# Shaping a helical minibinder against a leucine-rich repeat protein

Target, a Gemmataceae leucine-rich repeat sequence: MGWLRVTEDRFIQFVEEREAKAGDLPRFRFRIWPEDGAREKLPDPRMPFGLDLSGTAITDADLKKWTDVGLKELTQLQNLRWLDLSNTQVTAAGVQELQKAWPRCQIIR

Starting binder, 67 residues in three helices: LPEEEIKKLIEEIKEMKKKVKSPENKAALIFLILLGELAIKYMPEEDKKVLINWIKSIMKQVKKEEQ

Co-folded model of the target and the binder:
């Protein structure tokens, strides 16, 4: 599993999980990591992936905005399998609402 | 301004989403909308510039595959 990082050199870098830093924001985990030298291959969101929002200022209102895009459209992100909201301002009630939109996603609070 | 350019891209992506036929390409466009909204709120301006180029690259790939 890996992350997208925006570097100081203004490149998008794939970062293996063990190399990820707390300042790599926003961070998108992909279950299938590109091979070495395949930097131009974009992450494929049609494969299982995770989203790490830990340590951000995200709130319950932000999550509601995402679900208000429309449940029909959000269900097309069926491959979002892992979501980290630790160290955010999201509440247990906010997680419950988000879980309705992604019942198959593991949400960490 | 990078924030305004991302907002323009999001609107363009929403219009593309209405026209694409492939479920995989539609899912990719929805992902770009989410990514853009997160970038506007959380990403420093210099990082937004890099992300804009990456978003445009994915949009080009989707347009090519839908032809």
């Amino acid at each position: 599993m890996g992350w997208l990082r925006v570097t100081e050199d203004r490149f998008i870098q794939f970062v293996e999980e063990r190399e990820a830093k707390a300042g790599d924001l926003p961070r998108f985990r992909f279950r299938i990591w590109p091979e070495d030298g395949a930097r131009e291959k974009l992450p494929d969101p049609r494969m299982p992936f995770g989203l790490d929002l830990s340590g951000t200022a995200i709130t319950d209102a932000d999550l509601k905005k995402w679900t208000d895009v429309g449940l029909k459209e959000l269900t097309q992100l069926q491959n979002l399998r892992w979501l980290d909201l630790s160290n955010t301002q999201v509440t247990a009630a906010g997680v419950q609402e988000l879980q309705k939109a992604w019942p198959r996603c593991q949400i960490i609070r | 301004l990078p924030e305004e350019e991302i907002k323009k891209l999001i609107e363009e992506i929403k219009e593309m989403k209405k026209k694409v036929k492939s479920p995989e390409n539609k899912a990719a466009l929805i992902f770009l909308i989410l990514l853009g909204e997160l970038a506007i709120k959380y990403m420093p301006e210099e990082d937004k510039k890099v992300l804009i180029n990456w978003i445009k690259s994915i949009m080009k790939q989707v347009k090519k595959e839908e032809q």

The site mixed helices, strands and loops. The binder's helix 2 lay across the target's nonpolar F28, F49, L53 and W66, while helix 3 met the target's L42–P43 loop. At the edges, binder K17 and K41 formed salt bridges with target E73 and D62, respectively.

All structures, and all verdicts on binding, were computed rather than measured. Each variant was made from, and compared with, the best design so far, called the parent. Edits always refer to binder residues.

## 1. W54Y and Q61K

Predicted affinity rose sharply with W54Y and Q61K, and both were carried forward. In helix 3, W54 had rested on target L42 and P43. Tyrosine lay against target F28 and L42 and hydrogen-bonded to the P43 backbone, while K61 only grazed target D44 and R46. A ring bearing a hydroxyl plausibly suited this mix of nonpolar surface and exposed backbone, though neither edit was tested alone.

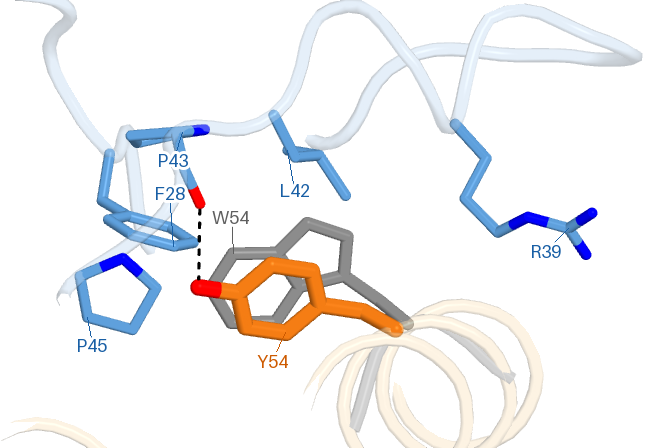
W54Y near target F28, L42 and P43, with the old binder laid onto the new pose (old side chain gray, new orange, target residues blue). Only one of the repeated predictions is pictured each time, with dashes for its possible hydrogen bonds; some don't hold up in repeat predictions, and the text doesn't count them.

## 2. A27S

The A27S variant looked like an improvement in the prediction and became the parent. In helix 2, alanine had leaned on target L77. Serine hydrogen-bonded to the backbone of target Q76, Q78 and N79, probably satisfying polar groups that a methyl could not.

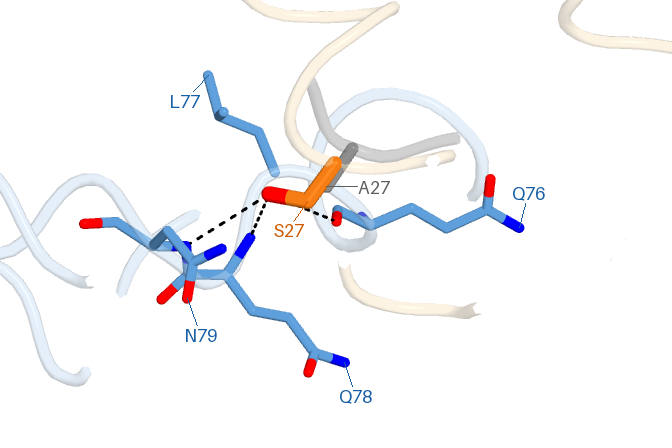
A27S beside target Q76, L77, Q78 and N79.

## 3. Y42F and Y54I

With Y42F and Y54I in place, the binder was expected to bind far worse. Y42, in helix 2, had hydrogen-bonded to target D62 and the A57 backbone; phenylalanine kept only some of its packing. I54 touched target W33 and L42 but lost F28 and the P43 bond. Both hydroxyls vanished together, so the cost could not be divided.

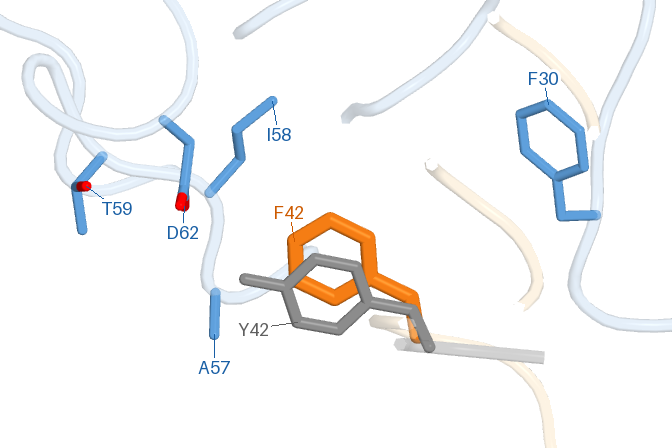
Y42F with target F30, A57, I58 and D62.

## 4. E24T

In a word, the computed effect of E24T was neutral, and the parent stayed. Glutamate and threonine alike only brushed target R46 and N79, suggesting that this peripheral helix 2 position contributed little.

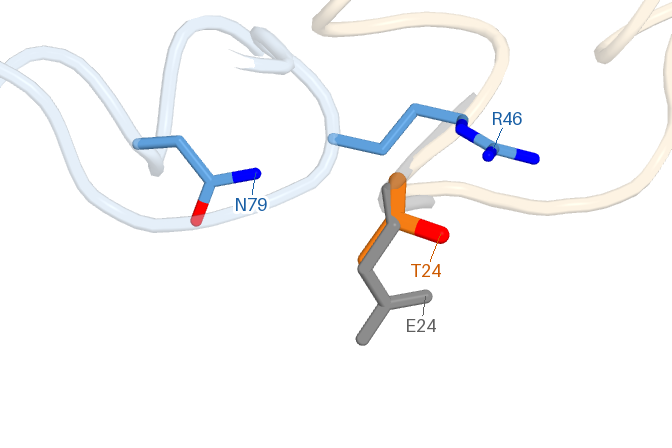
E24T near target R46 and N79.

## 5. L34A and L38S

Modelled affinity fell steeply after L34A and L38S, and no reliable bound structure emerged. These helix 2 leucines had shared target W66, with L38 also covering target F30, L53 and I58. Shrinking both probably left that hydrophobic surface unfilled.

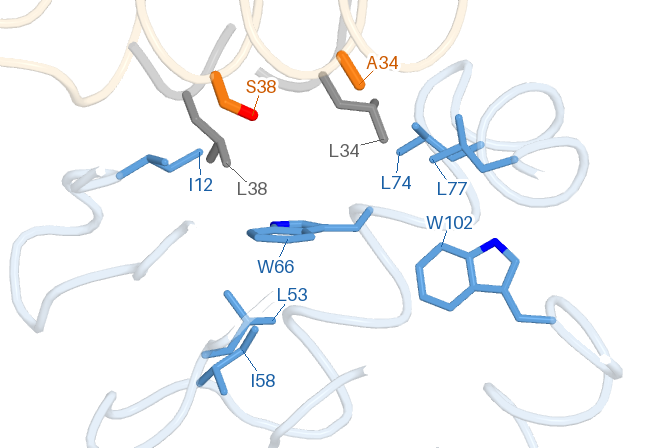
L38S and L34A with target L53, I58, W66 and L74.

## 6. A28Q and V62E

The pair A28Q and V62E looked like a large step backward in the prediction, with placement on the target uncertain. A28 had sat against target P45 and R46, while V62 in helix 3 hardly reached R46. Glutamine may have been too large for alanine's spot, but the added glutamate could also have mattered.

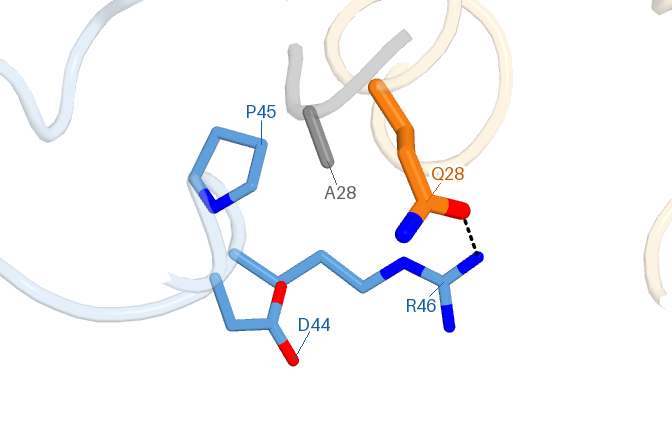
A28Q near target D44, P45 and R46.

## 7. L38M and Y54R

Carrying L38M and Y54R, the binder was predicted to bind much more weakly, and its pose could not be trusted. Methionine replaced a well-packed leucine with a more flexible chain. Arginine put a charge where a ring had met target F28 and L42. Either could have been responsible.

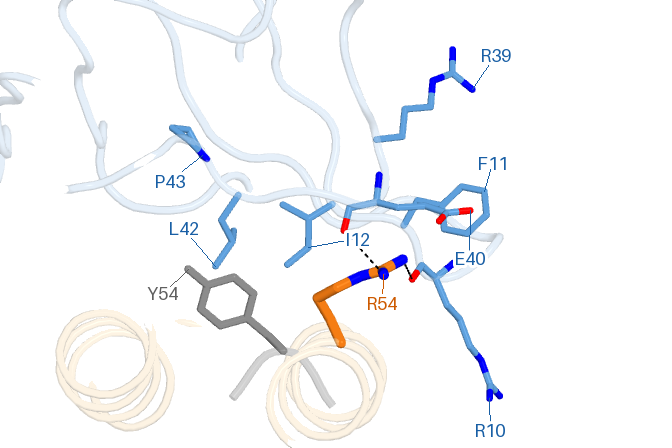
Y54R with target R10, R39, L42 and P43.

## 8. E37Q and N53S

The computed verdict on E37Q and N53S was better, and both were kept. Neither original residue had held a steady contact. S53 in helix 3 now nestled against target R39 and hydrogen-bonded to it, while Q37 in helix 2 skimmed target W66. Binder F31 and L34 also gained contact with target L77 and L74, respectively, so the benefit may have been distributed.

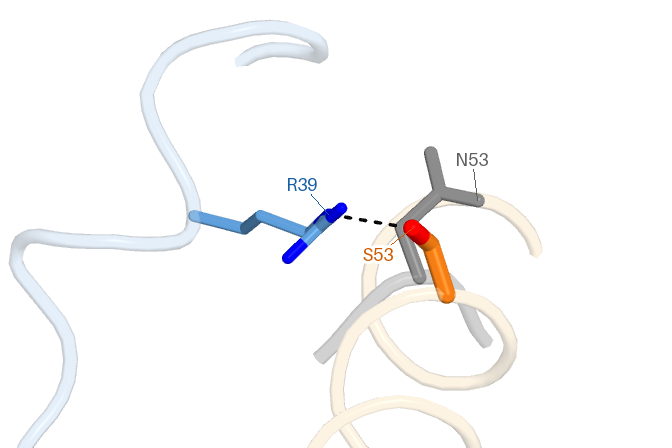
N53S beside target R39.

## 9. S57Y

Predicted affinity was maintained with S57Y, which was not adopted. In helix 3, serine had scarcely reached target R39. Tyrosine lay on R39 and E40, and binder K61 gained a salt bridge to target D44. Extra contact at this charged rim brought no evident benefit.

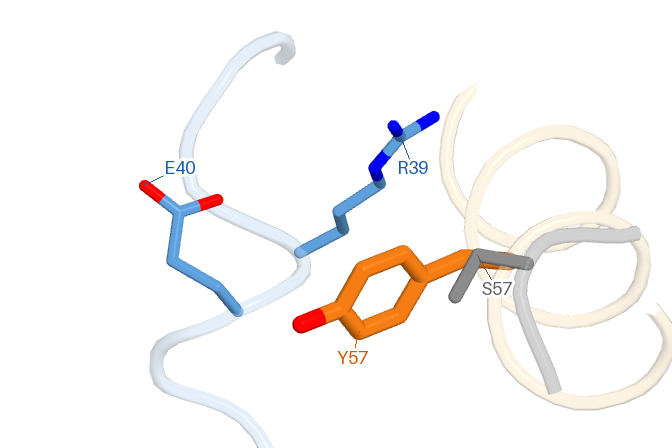
S57Y beside target R39 and E40.

## 10. F31S

The F31S variant looked like a major setback in the model. From helix 2, phenylalanine had filled a pocket of target F28, P45, F49, L51 and L77, of which serine reached only F49. This single edit implicated the ring as a hydrophobic anchor.

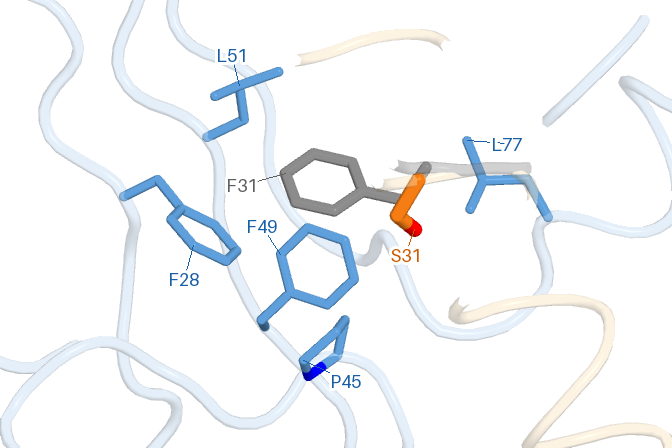
F31S among target F28, P45, F49, L51 and L77.

## 11. V50T and S57Y

With V50T and S57Y, the binder was expected to bind worse. In helix 3, V50 had touched target W33, E35 and D36; threonine retained only W33 and formed no hydrogen bond to the target. Y57 repeated its earlier contacts. Since S57Y alone had been neutral, threonine was the likelier cause in this setting.

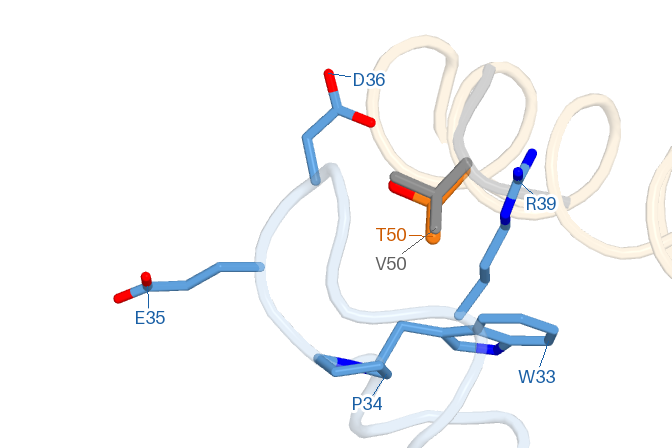
V50T near target W33, E35 and D36.

## 12. V50I

For V50I, the prediction came down to one word: worse. Isoleucine also kept target W33 while losing E35 and D36, and binder L35 lost its contact with W33. The extra carbon apparently fitted this spot less well.

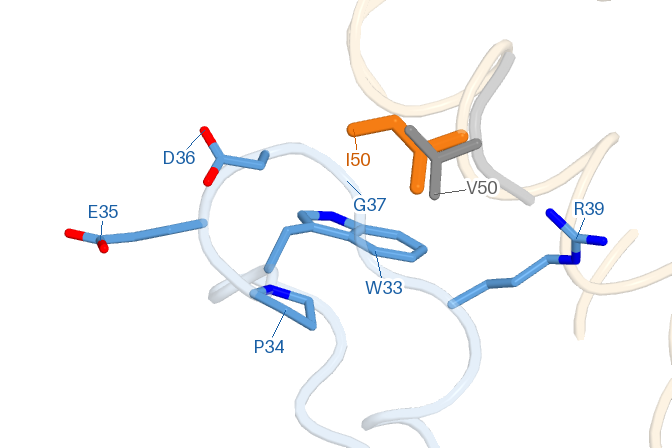
V50I near target W33, E35 and D36.

## 13. E24R, L38K, Y54L and I58E

Computed affinity dropped heavily following E24R, L38K, Y54L and I58E, leaving no dependable pose. Charges replaced the hydrophobic L38 and I58, the latter a helix 3 contact for target P45. Position 54 lost its ring and hydroxyl, and R24 introduced like charge near target R46. No single culprit could be identified.

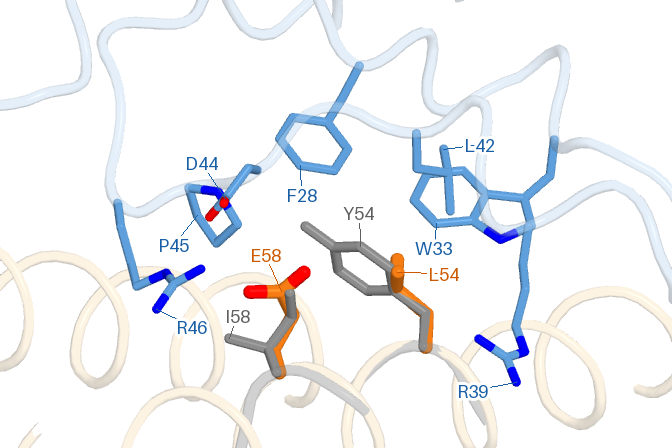
Y54L and I58E with target F28, L42, D44 and P45, the variant laid onto the parent's pose.

## 14. V50E and V62K

The V50E and V62K variant looked far poorer in the prediction, and its binding mode was unresolved. Valine 50 had adjoined the target's acidic E35 and D36, and valine 62 its basic R46. Both edits therefore risked charge repulsion, though this remained conjecture.

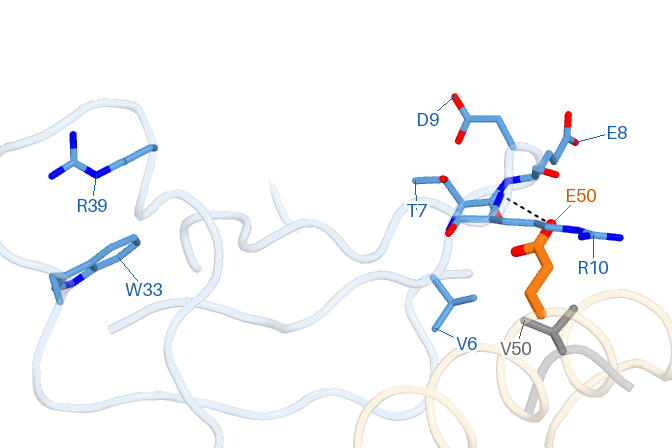
V50E with target R10, W33 and R39.

## 15. L34F

With L34F in place, modelled binding was much weaker. Leucine had fitted among target W66, L74 and W102. Phenylalanine met target L63 and W66 instead, while binder F31 lost target L77 and binder L38 lost W66. The larger ring seemed to disturb its neighbours, so hydrophobicity alone was not enough.

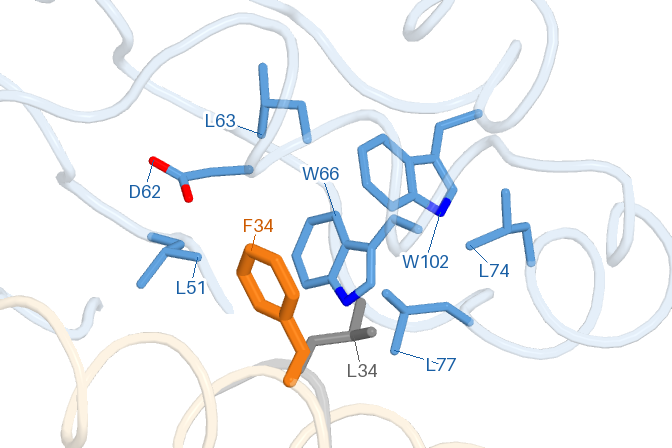
L34F among target L63, W66, L74 and W102.

## 16. N25D, V50G, S57N and K61M

Taken together, N25D, V50G, S57N and K61M were computed to be far worse. G50 barely reached target W33 and R39, and N57 held no steady contact. Positions 25 and 61 stayed near target R46. Glycine removes packing and tends to destabilize helices, making it a suspect, though an unproven one.

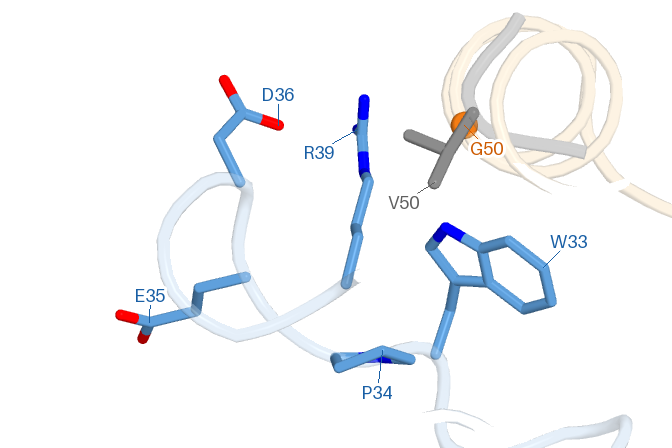
V50G near target W33, D36 and R39.

## 17. Y42I

Predicted affinity decreased greatly with Y42I. Isoleucine touched target F30, T56 and I58 but could not reproduce the hydrogen bonds to target A57 and D62. Phenylalanine had lacked those bonds too, supporting the inference that this position needed tyrosine's reach and hydroxyl.

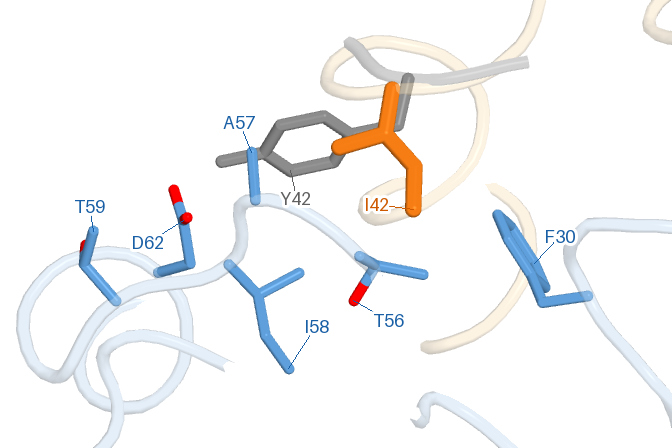
Y42I with target F30, T56, A57, I58 and D62.

## 18. I6V, N25A, G36S and V50T

The combination of I6V, N25A, G36S and V50T looked like a step forward in the model and became the parent. V6, A25 and S36 made no steady target contact. T50 packed against target W33, P34 and R39 and hydrogen-bonded to D36 and the P34 backbone, unlike in variant 11. The other edits may have adjusted the helices so that its hydroxyl found partners, but no one edit could be credited.

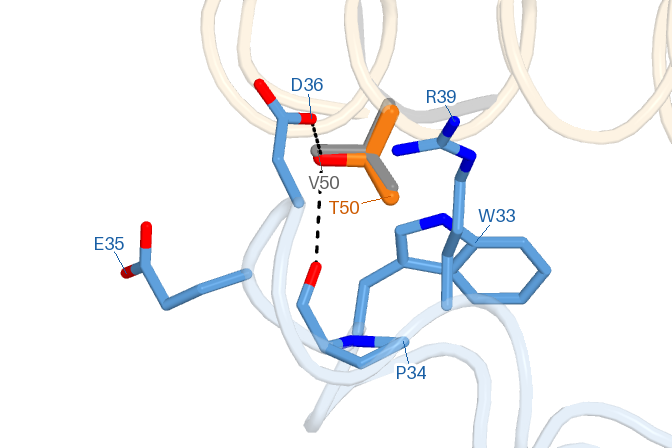
V50T with target W33, P34, D36 and R39.

## 19. L1S, S27A, T50V and S53T

Bearing L1S, S27A, T50V and S53T, the binder was expected to bind less well, so the parent stayed. A27 and V50 returned to purely nonpolar contact, and T53 touched target R39 without serine's hydrogen bond. Position 1 remained clear of the target. The combined loss of hydrogen bonds plausibly explained the decline.

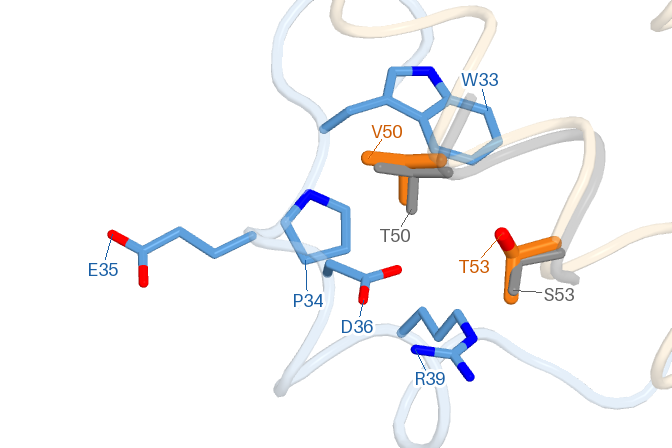
T50V and S53T near target W33, P34, D36 and R39.

## What this target wanted

Variant 18 was the best overall, with a confidently modelled interface and far better predicted binding than the start. It carried I6V, N25A, A27S, G36S, E37Q, V50T, N53S, W54Y and Q61K.

Its sequence: LPEEEVKKLIEEIKEMKKKVKSPEAKSALIFLILLSQLAIKYMPEEDKKTLISYIKSIMKKVKKEEQ

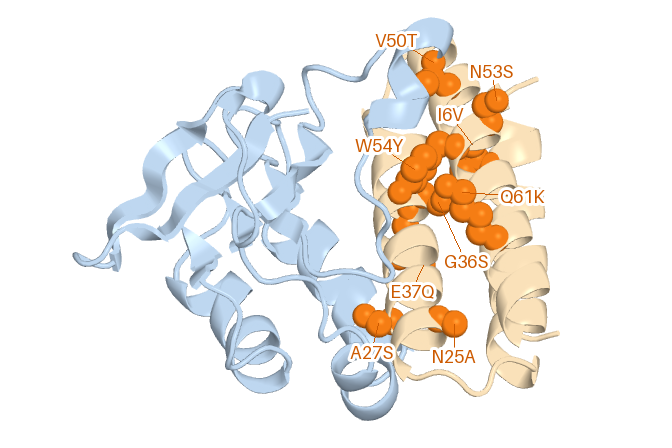
The final complex, with the target pale blue, the binder pale orange and side chains that differ from the start as orange spheres.

The predictions favored a closely fitted hydrophobic core on the binder's helix 2: an aromatic ring at 31 for the pocket around target F49, and leucines at 34 and 38 beside target W66. Flanking these, they favored tyrosines that both packed and hydrogen-bonded, Y42 at target A57 and D62, and Y54 at target F28, L42 and P43. The evidence at 38 and 54 came only from combined edits.

Around the rim, they favored small hydroxyl side chains with partners in reach: S27 for the target's Q78–N79 backbone, S53 for target R39, and T50 for target P34 and D36. Threonine appeared useful only when those bonds formed.

The predictions argued against shrinking F31, enlarging L34, replacing Y42 or putting isoleucine at 50. More tentatively, they disfavored bulk at 28 and charge at the packed positions 38, 50, 54 and 58. Edits at the peripheral positions 24 and 57, made alone, changed little.